# Side-chain replacements in an antibody against Helicobacter acyl carrier protein

This antibody Fv covered a largely helical surface of Helicobacter acyl carrier protein, where exposed hydrophobic side chains lie among acidic ones, next to a short loop. Every structure here was computed, and every statement about binding was inferred from those structures, with no measurement behind it.

Target: MENTIEKRIYRILSSVLDMCVDESTHICMENCEQWSSLAHIDIVMSVEEEFGICFKESDLASIVSQESLILKVQEILSHNKKAL

Starting design: VH: EVQLLESGGGLVQPGGSLRLSCAASGFTFSSALMSWVRQAPGKGLEWVSSIYYVANFIYYADSVKGRFTISRDNSKNTLYLQMNSLRAEDTAVYYCARPNYEGETGERLGFVWGQGTTVTVSS VL: QAVLTQPASLSASPGASASLTCTLRSGINVGGKNIYWYQQKPGSPPQYLLRYTSDDVKQQGSGVPSRFSGSKDASANAGILLISGLQSEDEADYYCMIRRVLVLVFGGGTKLTVL

Numbering is sequential along each chain. Antibody residues are labelled VH or VL, and the others belong to the target.

At the start, VH Leu33, VH Tyr52 and VH Phe57 together covered the target's Ile41 and Met45. VL Arg99 formed salt bridges with Asp42 and Glu49, VL Val101 lay against Leu38 and Asp42, and VH Leu109 met the loop at Gly52. Each step was compared with the incumbent, the best design up to that point.

## 1. VH Tyr53 to Ser, VL Thr53 to Lys, VL Val57 to Thr

These replacements were predicted to improve binding, and the variant became the incumbent. In CDR-L2, VL Lys53 formed a salt bridge with Glu50, where threonine had made no lasting contact. VL Thr57 hydrogen-bonded to the same glutamate, which valine had only grazed. VL Tyr36 and VL Arg51 also gained hydrogen bonds to Glu49. Together these polar contacts may have outweighed the packing on Glu57 and Leu60 lost with VH Tyr53.

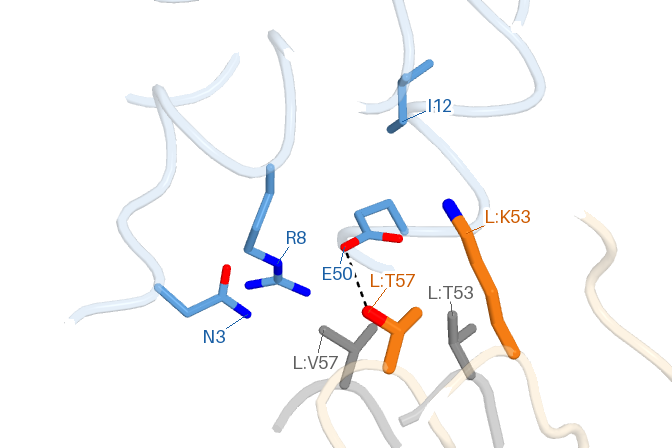
VL Val57 to Thr and VL Thr53 to Lys, with old side chains gray, new ones orange, and target Asn3, Arg8, Ile12 and Glu50 blue. Throughout, dashed lines are the polar contacts of just the one model drawn; some don't hold up in repeat predictions, and the text doesn't count them.

## 2. VH Tyr101 to Leu, VL Lys53 to Tyr, VL Arg99 to Tyr

The predicted effect was strongly negative, and the incumbent stayed. VH Tyr101 had rested on Cys54, while the two basic residues had paired with Glu50, Asp42 and Glu49. The variant could not be placed reliably. Losing two positive charges opposite an acidic surface is a plausible cause, though no replacement was isolated.

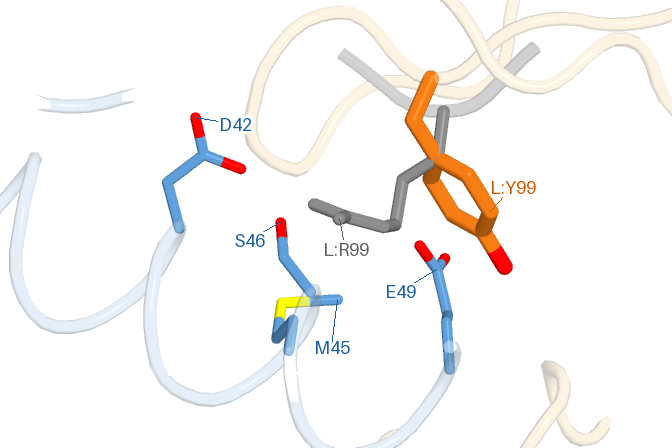
VL Arg99 to Tyr, overlaid on the earlier pose near target Asp42, Met45, Ser46 and Glu49.

## 3. VL Leu102 to Trp

By the model, this replacement made the antibody far less likely to bind. The CDR-L3 leucine had only brushed Ile41, yet tryptophan left no dependable binding geometry. A lightly engaged position may still lack room for a bulky ring.

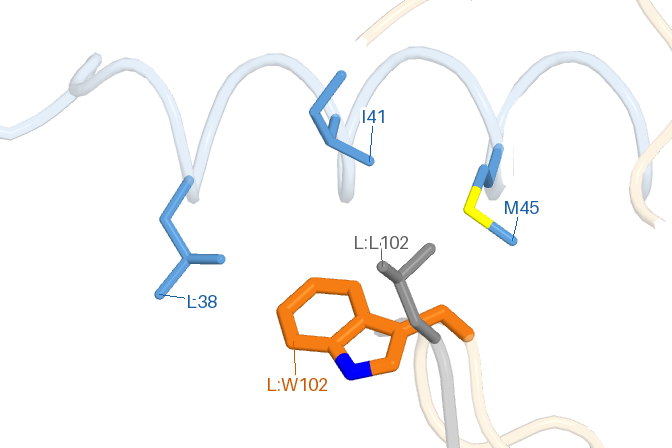
VL Leu102 to Trp beside target Leu38, Ile41 and Met45.

## 4. VL Gly32 to Leu, VL Asn34 to Phe

This CDR-L1 pair was predicted to stabilize the complex and was carried forward. VL Phe34 lay against Glu49 and Glu50, whereas asparagine had scarcely reached Glu49. VL Leu32 added a light touch on Ser15. Glutamate has a nonpolar stem that a ring can cover, which may explain the pair's benefit.

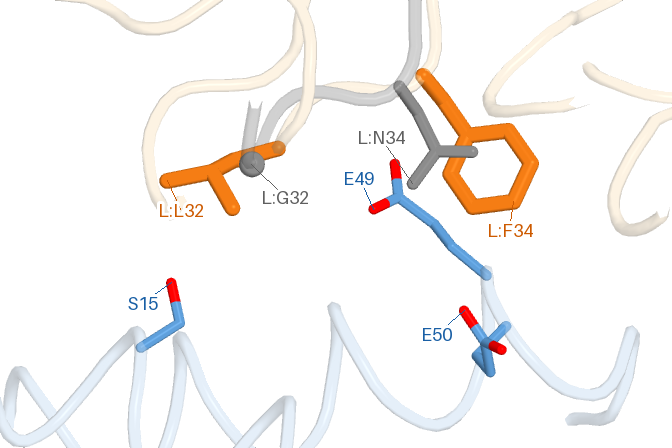
VL Asn34 to Phe and VL Gly32 to Leu with target Ser15, Glu49 and Glu50.

## 5. VH Ser30 to Tyr, VL Tyr36 to Arg, VL Arg99 to Trp

The combination was predicted to be very damaging. VH Ser30 had made no stable contact, but VL Tyr36 had hydrogen-bonded to Glu49, and VL Arg99 had bridged Asp42 and Glu49. Disrupting that network may have mattered, although the new complex was too uncertain to inspect.

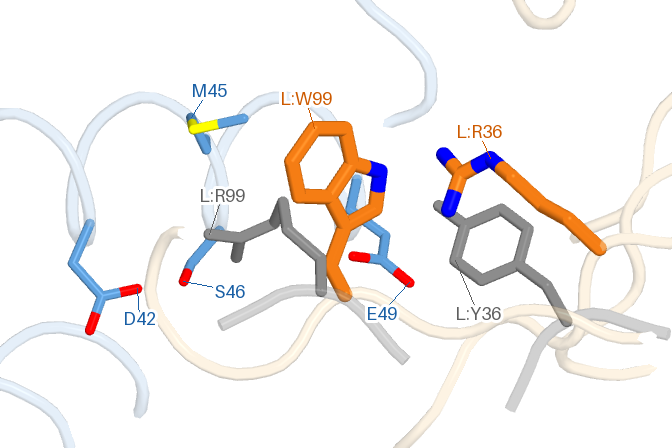
VL Arg99 to Trp and VL Tyr36 to Arg near target Asp42, Met45, Ser46 and Glu49.

## 6. VL Thr57 to Tyr

Tyrosine here was predicted to impair binding severely. Threonine had sat against Glu50, whereas the longer side chain hydrogen-bonded to Asn3 and leaned on Arg8. The new contacts did not compensate, suggesting that a compact residue better suits this spot.

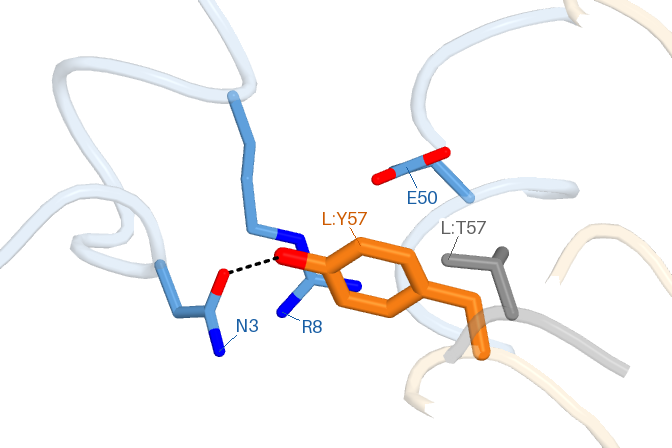
VL Thr57 to Tyr among target Asn3, Arg8 and Glu50.

## 7. VL Leu32 to Asp, VL Tyr36 to Arg, VL Val101 to Glu

The model rated this variant much less likely to bind and gave it no credible placement. VL Val101 had contacted Leu38 and Asp42, so glutamate there could have repelled the aspartate. However, the variant also gave up the tyrosine that bonded to Glu49 and the leucine near Ser15.

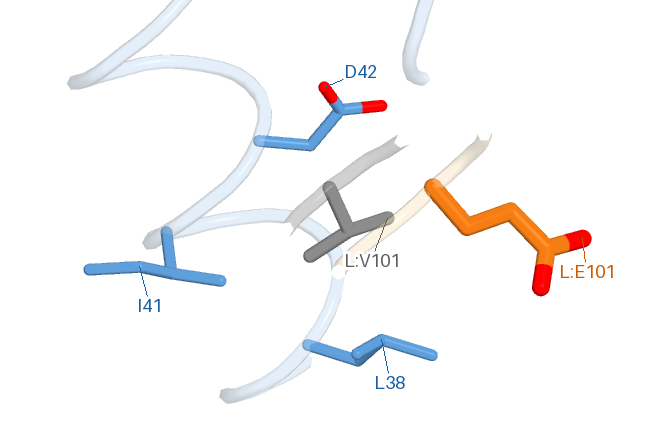
VL Val101 to Glu, superimposed on the earlier pose near target Leu38, Ile41 and Asp42.

## 8. VH Leu33 to Ile, VH Gly106 to Val, VL Tyr36 to Asn

Together these were predicted to destabilize the complex greatly. VH Ile33 still met Met45, and VH position 106 remained without a regular partner. VL Asn36, probably too short, lost the hydrogen bond to Glu49. The antibody shifted, and new packing of VL Leu102 against Ile41 and Met45 did not rescue it.

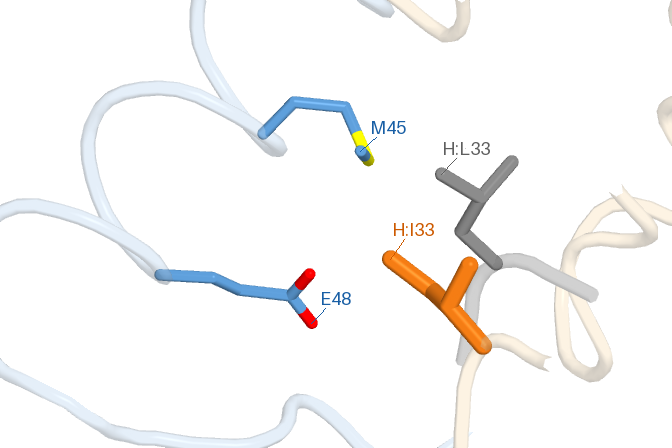
VH Leu33 to Ile beside target Met45 and Glu48.

## 9. VH Arg108 to Thr

This CDR-H3 replacement was predicted to be advantageous and joined the incumbent. Neither side chain held a target contact, so there is no direct explanation. Elsewhere, VH Leu109 gained packing on Gly52 and VL Leu102 on Met45, while VL Thr57 hydrogen-bonded to Asn3. In exchange, VH Tyr52 left Ile41, VH Tyr59 left Leu38, and VL Arg99 lost its bridge to Asp42.

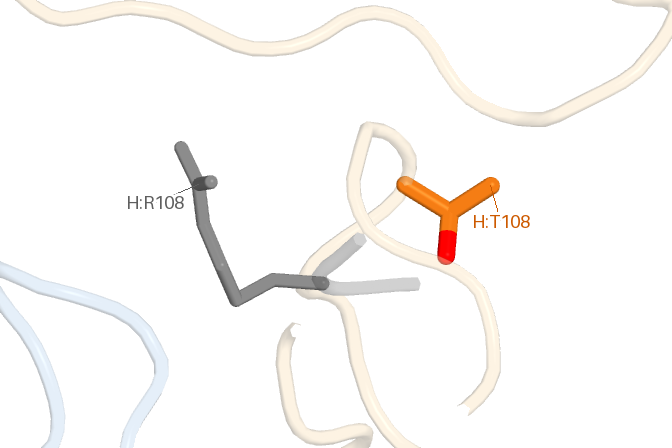
VH Arg108 to Thr, with the old binder overlaid on the new pose and no target residue close enough to draw.

## 10. VH Val54 to Arg, VL Tyr36 to Arg

The two arginines had a strongly negative predicted effect. Both formed salt bridges: VH Arg54 with Glu57, where valine had packed, and VL Arg36 with Glu49, where tyrosine had hydrogen-bonded. Meanwhile, VH Tyr101 lost Cys54 and VL Thr57 lost Asn3. Complementary charge apparently could not make up for a poorer fit.

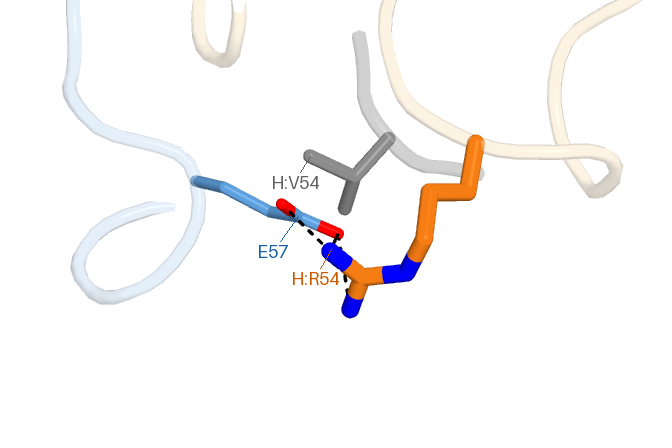
VH Val54 to Arg next to target Glu57.

## 11. VL Phe34 to His

Histidine was predicted to be highly damaging. It stayed against Glu49 but traded packing on Glu50 for a hydrogen bond. VH Glu102 and VH Leu109 also lost their contacts with Gly52. This site seems to prefer a broad nonpolar ring to a smaller polar one.

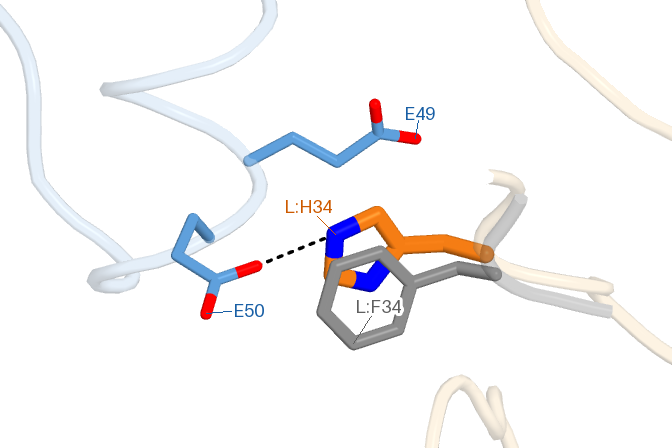
VL Phe34 to His with target Glu49 and Glu50.

## 12. VL Leu32 to Ile

This swap was predicted to be tolerated, with no clear gain, so the incumbent kept leucine. Leucine had by now settled against Ser15, which isoleucine only skimmed. The exact shape of this contact appeared to matter little.

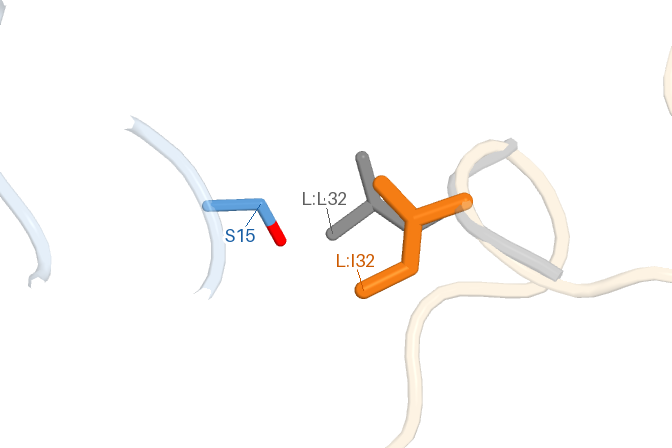
VL Leu32 to Ile beside target Ser15.

## 13. VH Tyr101 to Leu, VL Arg51 to Gln, VL Val101 to Thr

Predicted binding was greatly impaired. VH Tyr101 had covered Gly52, Ile53 and Cys54, and leucine held none of them. In the framework, VL Gln51 lost arginine's hydrogen bond to the Glu49 backbone, while VL Thr101 kept only a trace of valine's contact with Asp42. The antibody moved, perhaps because three supports weakened at once.

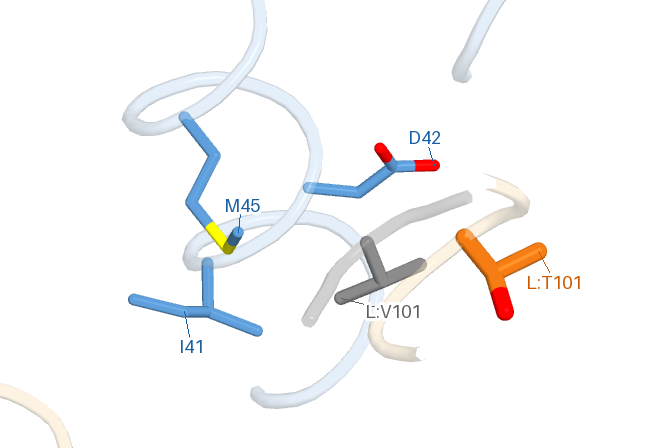
VL Val101 to Thr near target Ile41, Asp42 and Met45.

## 14. VH Tyr52 to Asn

On its own, this replacement made binding far less likely in the model. The CDR-H2 tyrosine had spanned Val44, Met45 and Glu48 and hydrogen-bonded to the last. Asparagine yielded no trustworthy complex, presumably because it lacks the ring's reach and surface.

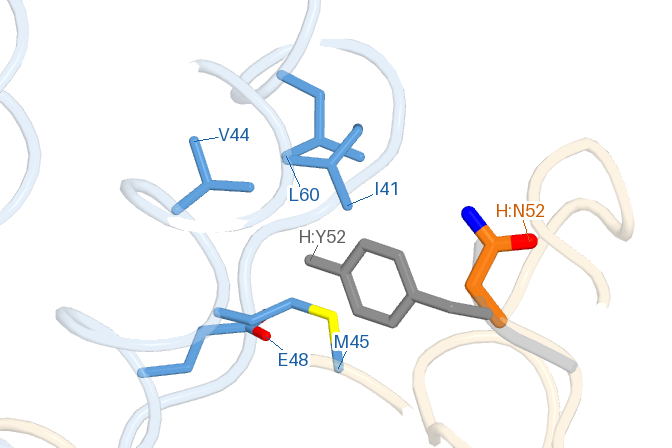
VH Tyr52 to Asn, placed on the earlier pose with target Ile41, Val44, Met45, Glu48 and Leu60.

## 15. VH Leu33 to Arg, VH Gly103 to Ser, VL Val101 to Arg

A large destabilization was predicted. VH Arg33 kept the Met45 contact and added a salt bridge to Glu48. VL Arg101 lay against Asp42, as valine had, without forming a bridge, and VH Ser103 lost glycine's faint touch on Asn80. The antibody shifted and VH Leu109 left Gly52, possibly to accommodate the long arginines.

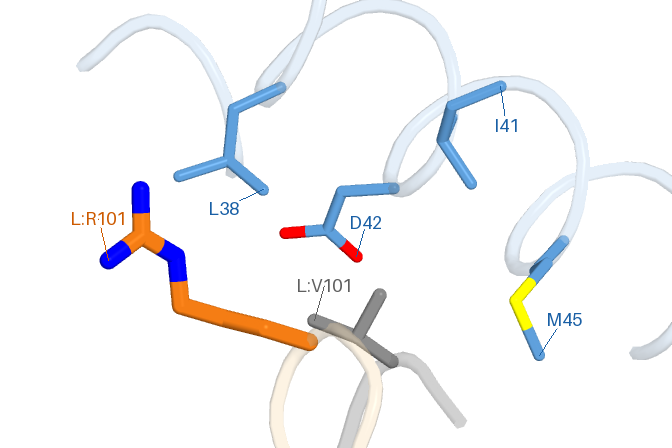
VL Val101 to Arg among target Leu38, Ile41, Asp42 and Met45.

## 16. VH Tyr52 to Phe, VH Ser53 to Asp

This pair was predicted to impair binding sharply. VH Phe52 abandoned Val44, Met45 and Glu48 for Glu57, and VH Asp53 lost serine's slight contact with Leu60. The antibody moved, and CDR-H3 released much of the target loop. The missing hydroxyl, the added negative charge, or both could be responsible.

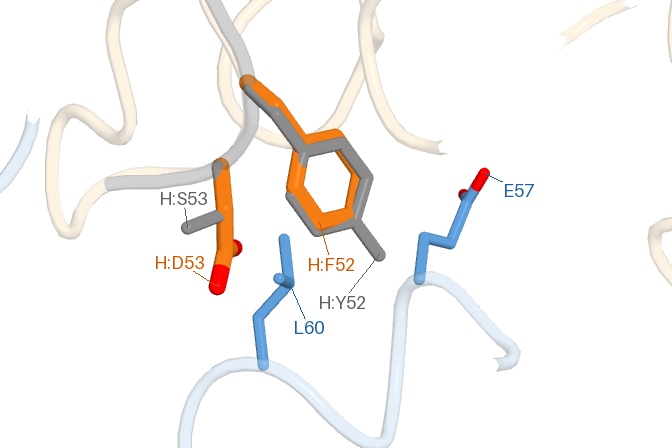
VH Tyr52 to Phe and VH Ser53 to Asp near target Glu57 and Leu60, with the old binder overlaid on the new pose.

## The final design and what the target wants

The best design was the incumbent from step 9, which the model rated far more likely to bind than the start. It carried Ser53 and Thr108 in VH, and Leu32, Phe34, Lys53 and Thr57 in VL.

Final design: VH: EVQLLESGGGLVQPGGSLRLSCAASGFTFSSALMSWVRQAPGKGLEWVSSIYSVANFIYYADSVKGRFTISRDNSKNTLYLQMNSLRAEDTAVYYCARPNYEGETGETLGFVWGQGTTVTVSS VL: QAVLTQPASLSASPGASASLTCTLRSGINVGLKFIYWYQQKPGSPPQYLLRYKSDDTKQQGSGVPSRFSGSKDASANAGILLISGLQSEDEADYYCMIRRVLVLVFGGGTKLTVL

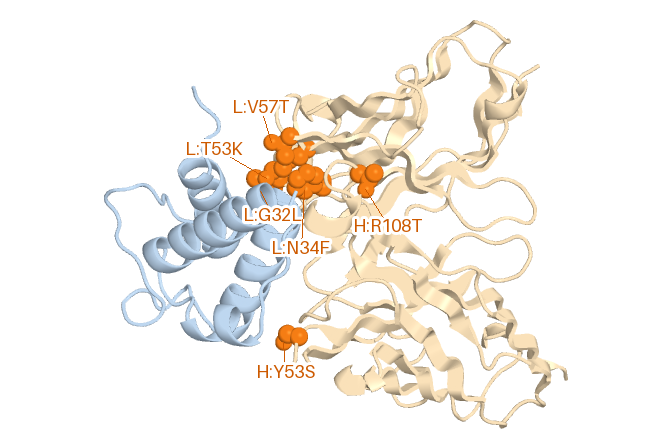
The final complex, with the target pale blue, the binder pale orange, and side chains that differ from the start as orange spheres.

Over the helical patch, the predictions favored hydrophobic cover for Ile41 and Met45 from VH Phe57, VH Leu33 and VL Leu102, with VH Tyr52 supplying both a ring and a hydrogen bond to Glu48. Along the loop from Gly52 to Cys54, they favored designs that kept aromatic VH Tyr101, VH Leu109 and the backbone hydrogen bond from VH Glu102.

Around Glu49 and Glu50, the preferred arrangement mixed packing from VL Phe34 and VL Arg99, hydrogen bonds from VL Tyr36 and VL Arg51, and positive charge from VL Lys53, with compact VL Thr57 nearby.

The predictions disfavored large aromatics at VL positions 57 and 102, and smaller polar residues in place of VH Tyr52 or VL Phe34. Variants that added acidic residues or replaced VL Tyr36, VL Arg99 or VL Val101 also fared badly, though always with several replacements at once. Even on this acidic target, variants with extra arginines were disfavored, despite their new salt bridges.